Side-chain swaps in a nanobody against a Spirosoma LytTR-type domain

The site on this target, an HTH LytTR-type domain-containing protein from Spirosoma, posed a problem of mixed chemistry. Its loops and helices placed greasy leucines and isoleucines beside polar side chains and exposed backbone, so a binder had to cover nonpolar surface without leaving buried polar groups unpaired. All structures and binding effects described here came from computation rather than measurement.

Target sequence: MKRLPGKRGEHHYDPQQVLYLTGHINYSFLHLLNGEVVMSCRTLKWFEDQWPQFLRVHKKVLINQTYIASCKPAGNSTDTNYITMINDTSFEIARRRVPGVLNLLAQLELMSA

The starting binder was a nanobody (VHH) of 118 residues: QVQLVQSGGGLVQAGGSLRLSCAASVRTFSDYAMGWYRQAPGKQRELVADIINERSIYYADSGKGRFTISRDNAKNTVYLQMNRLKPEDTAVYYCHARLIFRPFKHAWGQGTQVTVSS

Computed backbone of the complex, before any changes:
């Protein structure tokens, strides 16, 4: 059984309670559905490897795809691609990650049809 | 396809309560996250509440503390209990369903009018 560290030791967080994570160099912040923010000593990479439902959209942002509200692809080269979460928080999708992110989301949409 | 049939709604005085219901025609209701949206005239549709299960519930600020979302998986039904209603809550309320693991296909109920008089 994998144990995920929390701000108070070896607490295991349920990924379904996490809306998204934001990263710093050596730390991650878990943004919970209830509005609380919890600091972890693990990196976004570590969570990404452990939580397959999460999608890396930016070097500093890992989102729970279960709680995506919309995705707005850019109409031209000056527009930015965004994902908006159910709480209205929006994240820019990093330019180099756009093709992979949009392809994954398109594949998931086809599977649900 | 998911079909959503809403009931409840109507006219109520400020301070009053209403309970909205939405029944889903699906085989495995527990695979769906359920929600309630509302749209006032001339405004964009906005999320009010979203529920996966009793431990995974989101409330928008506009109704937090006054509204309670719940679901009965045995009856394939989601509810929105709305207390201490204000005239600003006047809107068409829409039931919403999305697959928990693939959220891009959305199903919507027909809408029900909620009118809160002062």
């Amino acid at each position: 059984m994998k144990r995920l560290p929390g701000k108070r030791g070896e607490h295991h967080y349920d990924p379904q309670q996490v809306l998204y994570l934001t990263g710093h160099i050596n730390y991650s912040f878990l943004h919970l559905l209830n509005g609380e923010v919890v600091m972890s000593c693990r990196t976004l990479k570590w969570f990404e490897d452990q939580w397959p439902q999460f999608l890396r959209v930016h070097k500093k942002v890992l989102i729970n795809q279960t709680y995506i509200a919309s995705c707005k692809p850019a109409g031209n080269s000056t527009d930015t691609n965004y994902i908006t979460m159910i709480n209205d928080t929006s994240f820019e999708i990093a330019r180099r990650r756009v093709p992979g992110v949009l392809n994954l989301l398109a594949q998931l949409e086809l599977m649900s049809a | 396809q998911v079909q959503l049939v809403q009931s409840g709604g109507g006219l109520v005085q400020a301070g009053g309560s209403l309970r909205l219901s939405c029944a889903a025609s699906v085989r495995t209701f527990s695979d769906y996250a359920m929600g309630w949206y509302r749209q006032a005239p001339g405004k964009q549709r906005e999320l009010v509440a979203d529920i996966i299960n009793e431990r995974s519930i989101y409330y928008a600020d506009s109704g937090k503390g006054r509204f309670t979302i719940s679901r009965d998986n045995a009856k394939n039904t989601v509810y929105l209990q709305m207390n201490r209603l204000k005239p600003e809550d006047t809107a068409v309320y829409y039931c919403h369903a999305r697959l928990i693991f693939r959220p891009f296909k959305h199903a919507w109920g027909q809408g029900t009018q909620v009118t809160v008089s002062s």

Numbering runs sequentially along each chain and follows no antibody scheme. In the starting model, the binder's framework residue L47 and its CDR2 loop met target Q16, Y67, I86 and N87, while its CDR3 loop reached target T66, I68 and the helix bearing L105 to S112. Each mutant was made from, and compared with, the parent sequence, meaning the best design up to that point.

(1) With I52T+Y58T+P103R, the binder was predicted to bind less strongly. In the parent, I52 and Y58 of CDR2 had rested against target Y67 and I86/N87, respectively, and P103 of CDR3 against target I68. The mutant could not be placed reliably. Exchanging these largely nonpolar side chains for polar or charged ones probably cost hydrophobic contact, although no single swap could be blamed.

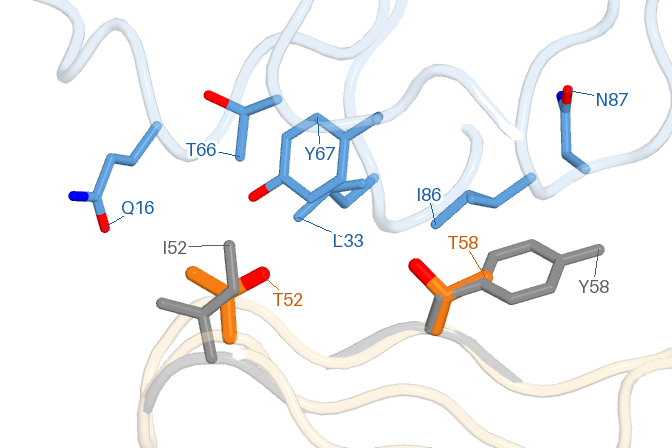
I52T and Y58T laid onto the parent's pose near target Q16, Y67, I86 and N87, with old side chains gray, new ones orange and target residues blue. Dashes in these pictures mark polar contacts in a single prediction; the text counts only contacts that most of the models share.

(2) For H106K, predicted affinity improved. Neither histidine nor lysine at this CDR3 position held a steady contact, but the pose shifted. Binder I52 gained target Q16, and binder P103 and F104 gained target L108, while binder D50 left target I86 and binder R102 lost its packing with target L108 and S112. The benefit appeared indirect, and the contacts did not reveal its cause. The swap was carried forward.

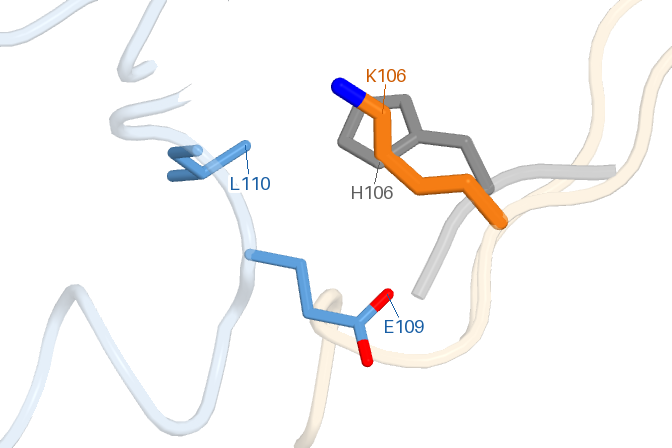
H106K near target E109 and L110, with the old binder laid onto the new pose.

(3) The R55G+S56A+K105I mutant was modelled as affinity-enhancing. In CDR2, G55 kept the backbone hydrogen bond that arginine had made to target Q17, and A56 stayed against target Q16 despite losing serine's bond to that residue's backbone. In CDR3, I105 grazed target L108 and S112, where lysine had made no lasting contact. Binder F104 gained target L105, and binder P103 lost target L108. A more nonpolar CDR3 may have suited the leucine-rich helix, but the swaps were not tested separately. All three entered the parent sequence.

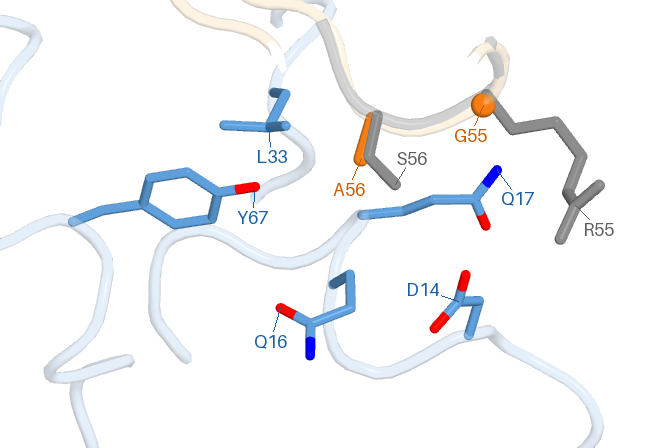
R55G and S56A beside target D14, Q16, Q17, L33 and Y67.

(4) For F101S, computed affinity fell relative to the parent sequence. The CDR3 phenylalanine had lain against target Q53, whereas serine only brushed target Q65. A broad ring can cover the flat amide and methylenes of a glutamine, and serine was probably too small to substitute. F101 was retained.

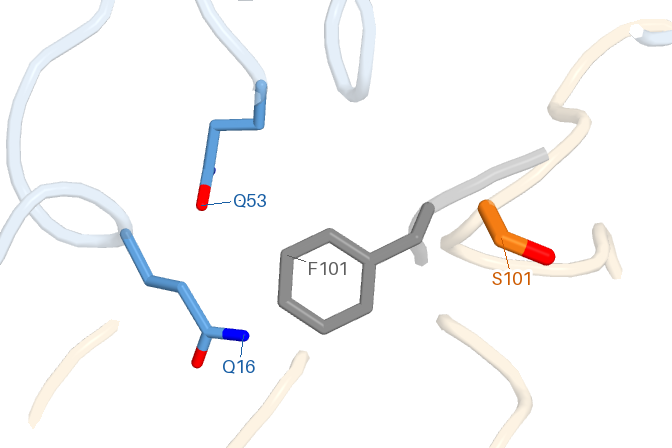
F101S with target Q16 and Q53.

(5) Given Y58K, the binder was expected to bind far less strongly. The CDR2 tyrosine had covered target I86 and N87, and the lysine mutant yielded no trustworthy pose. A flexible, charged chain was presumably a poor replacement for a ring next to isoleucine, and the swap was discarded.

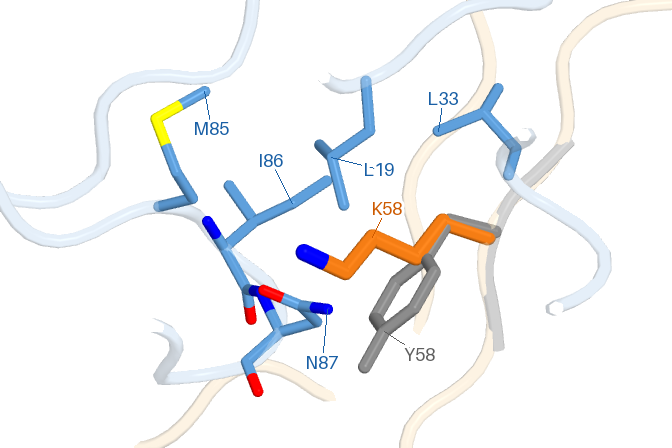
Y58K laid onto the parent's pose near target L33, I86 and N87.

(6) Under I57P, predicted affinity was severely compromised. Binder I57 had made only glancing contact with target L33, yet the proline mutant had no dependable placement. So small a contact hardly explained the loss. More likely, proline, which restricts the backbone and lacks an amide hydrogen, distorted CDR2 beside Y58. The parent sequence stood.

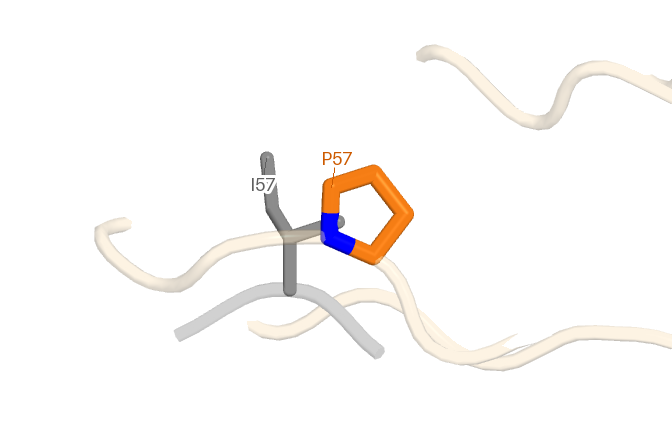
I57P, with no target residue close enough to be drawn.

(7) P103G proved strongly affinity-reducing in the modelled complex. This CDR3 proline had by then settled against target Q65 and T66, whereas glycine merely skimmed target L108. The swap removed both a contact surface and a backbone restraint, either of which may have held the loop in place. Proline was kept.

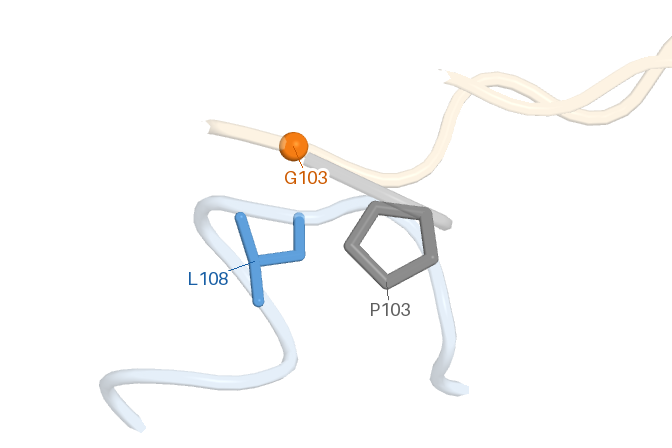
P103G near target L108, with the old binder laid onto the new pose.

(8) For R98Q, predicted affinity dropped steeply. The CDR3 arginine had leaned on target T66 and hydrogen-bonded to its backbone, and with glutamine no convincing complex emerged. Glutamine can also donate hydrogen bonds, but it is shorter and uncharged, which suggested that arginine's reach or its guanidinium group was needed. R98 remained.

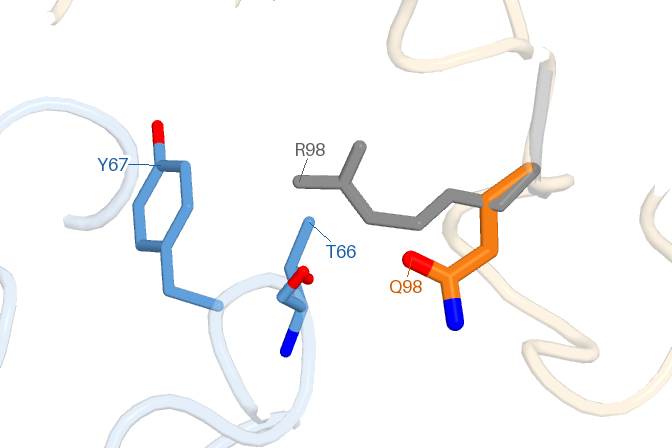
R98Q laid onto the parent's pose beside target T66 and Y67.

(9) With G55Q, the binder was predicted to bind about as strongly as before. The backbone hydrogen bond from this CDR2 position to target Q17 survived, and glutamine added side-chain contact with the same residue, while binder F104 lost target L105. The gain and loss may have cancelled, or both may have been minor. The parent sequence was unchanged.

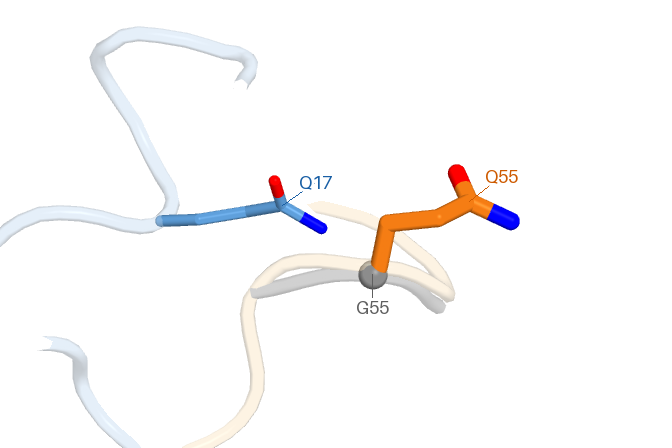
G55Q beside target Q17.

(10) For G55M, computed affinity was essentially unaltered. Methionine likewise kept the backbone bond and lay against target Q17, this time with no loss elsewhere. Since glycine, a polar chain and a nonpolar chain fared alike, binder position 55 seemed to contribute mainly through its backbone. Glycine stayed.

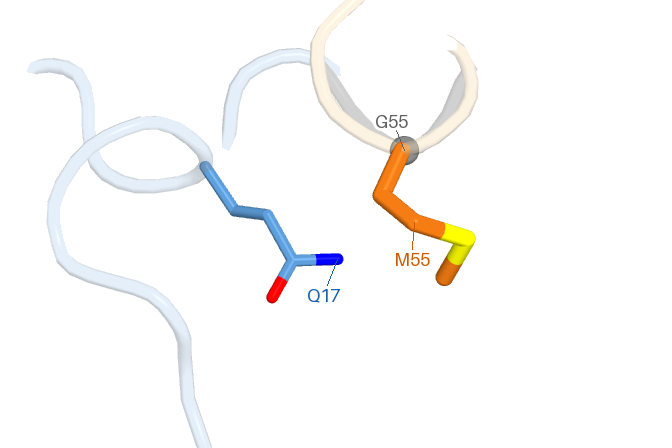
G55M beside target Q17.

(11) The F101Q mutant was predicted to be affinity-reducing. The ring's contact with target Q53 gave way to faint touches on target Q53, Q65 and L108, and binder R98 no longer rested against target T66. As both serine and the longer glutamine fell short, this CDR3 position appeared to favor a broad nonpolar surface over length alone. The swap was not adopted.

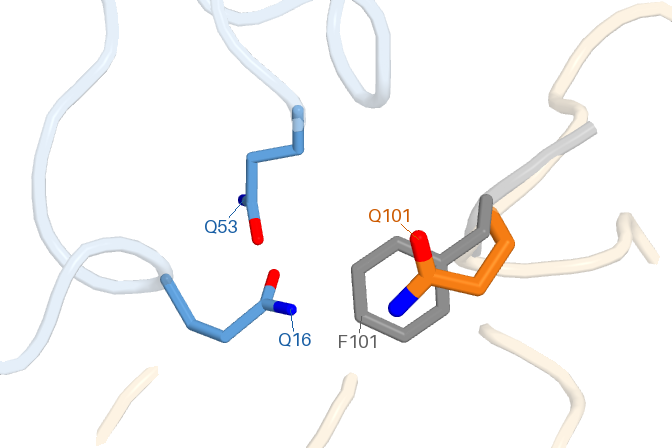
F101Q with target Q16 and Q53.

(12) For F104P, modelled affinity fell far below that of the parent sequence. The CDR3 phenylalanine had nestled against target L105 and L108, and its backbone had hydrogen-bonded to target S112. Proline kept only the L108 contact. Its small ring probably could not span both leucines, and its constrained backbone may have prevented the bond. F104 was retained.

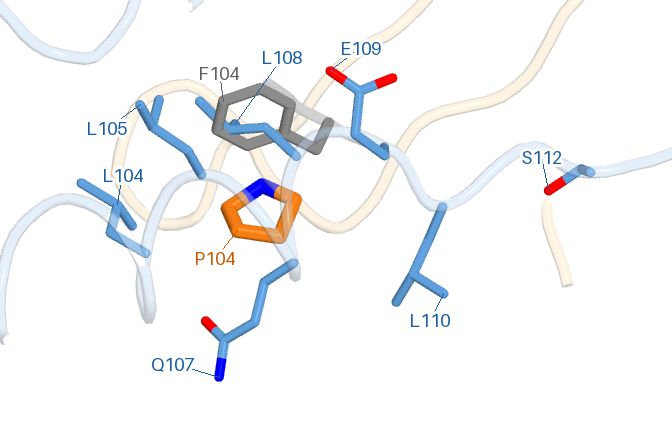
F104P against the target helix, including L105, L108, E109 and S112.

(13) Carrying I57V, the binder was expected to bind about as strongly as its parent. Valine grazed target L33 just as isoleucine had. This CDR2 position thus tolerated a smaller branched side chain, supporting the inference that proline had acted through the backbone. Isoleucine was left in place.

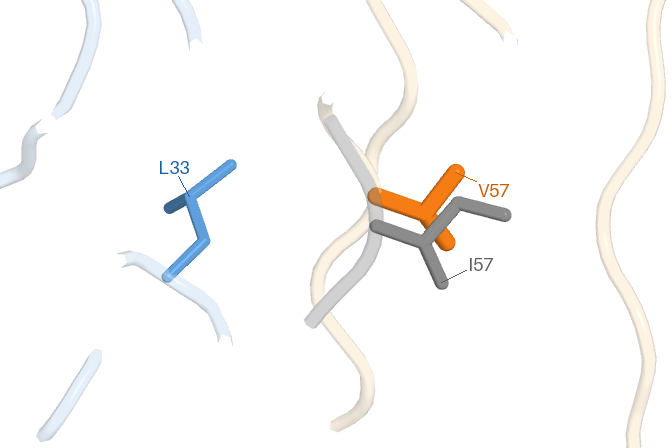
I57V near target L33.

(14) With Y58R, predicted affinity was badly compromised. In place of the binder tyrosine's contact with target I86 and N87, there was again no credible pose. Even arginine's flat guanidinium did not stand in for the ring. Together with the lysine mutant, this suggested that the patch disfavored positive charge, needed an aromatic face, or both. Y58 stayed.

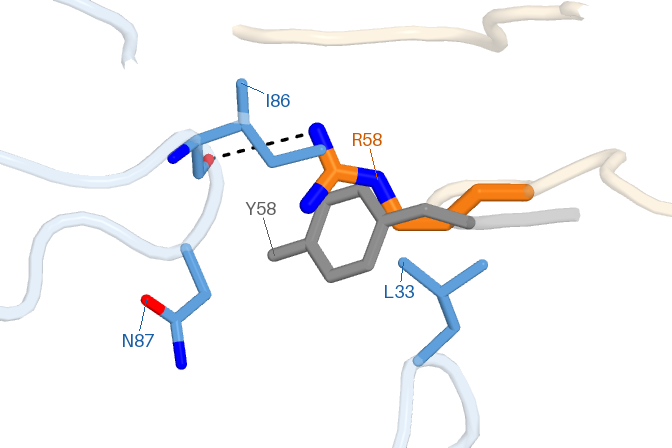
Y58R near target L33, I86 and N87.

(15) In the computed complex, R102S was strongly affinity-enhancing. The CDR3 arginine had only skimmed target L108, whereas serine hydrogen-bonded to target S112. New hydrogen bonds also joined binder Y58 to the backbone of target I86, binder R98 to target T66 itself, and the backbone of binder F101 to target Q65, although binder R98 and P103 lost their packing with T66. Replacing a bulky, little-used side chain with a short hydroxyl apparently let the whole interface seat better. This mutant became the parent sequence.

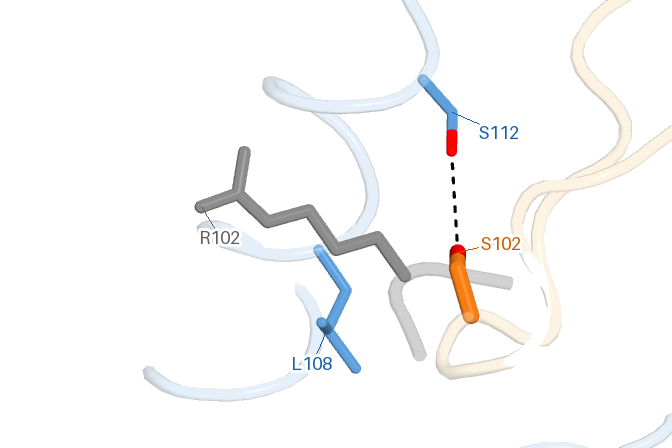
R102S beside target L108 and S112.

(16) For L99V+F101N+P103D, predicted affinity declined sharply. In the parent's CDR3, L99 had brushed target M111, and P103 had lain against target I68. Binder F101 had contacted target Q53, L108 and M111, with a backbone bond to target Q65. The mutant could not be positioned with confidence. Losing both rings was a plausible cause, given the earlier single swaps, but the three changes could not be disentangled and none was kept.

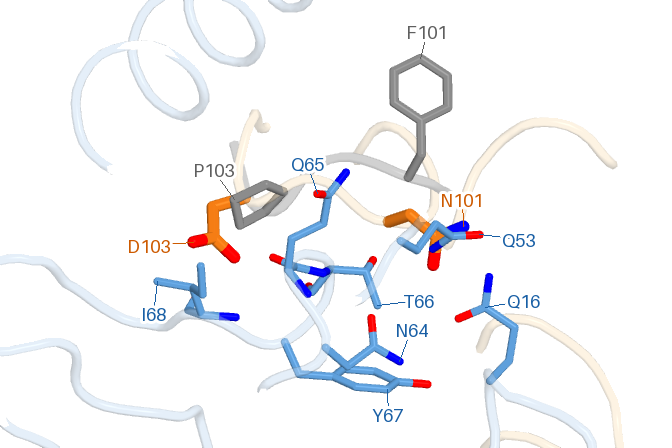
F101N and P103D laid onto the parent's pose near target Q53, Q65, T66 and I68.

The best design overall carried R55G+S56A+R102S+K105I+H106K. Its interface was modelled with confidence, and it was predicted to bind far better than the starting nanobody.

Final sequence: QVQLVQSGGGLVQAGGSLRLSCAASVRTFSDYAMGWYRQAPGKQRELVADIINEGAIYYADSGKGRFTISRDNAKNTVYLQMNRLKPEDTAVYYCHARLIFSPFIKAWGQGTQVTVSS

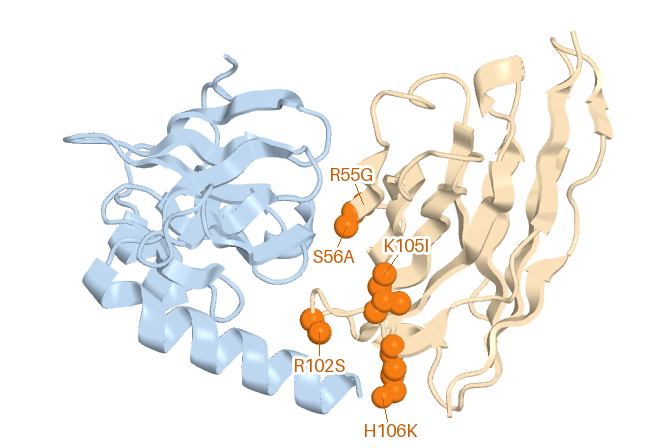
The whole final complex, with the target pale blue, the binder pale orange and side chains that differ from the start as orange spheres.

For this target, the predictions favored rings over the nonpolar patches: binder Y58 against target L33, I86 and N87, binder F101 against target Q53, L108 and M111, binder P103 against target I68, and binder F104 against target L105, L108 and E109. Among polar side chains, they favored a long arginine at binder position 98 to engage target T66 and a short serine at 102 to engage target S112. Binder L47, I52, A56 and I100 completed the interface but were never varied alone. Binder position 55 accepted varied side chains while its backbone held target Q17, and 57 accepted isoleucine or valine. The predictions argued against placing lysine or arginine at binder position 58, glutamine at 98, polar residues at 101, arginine at 102, glycine at 103, or proline at 57 or 104.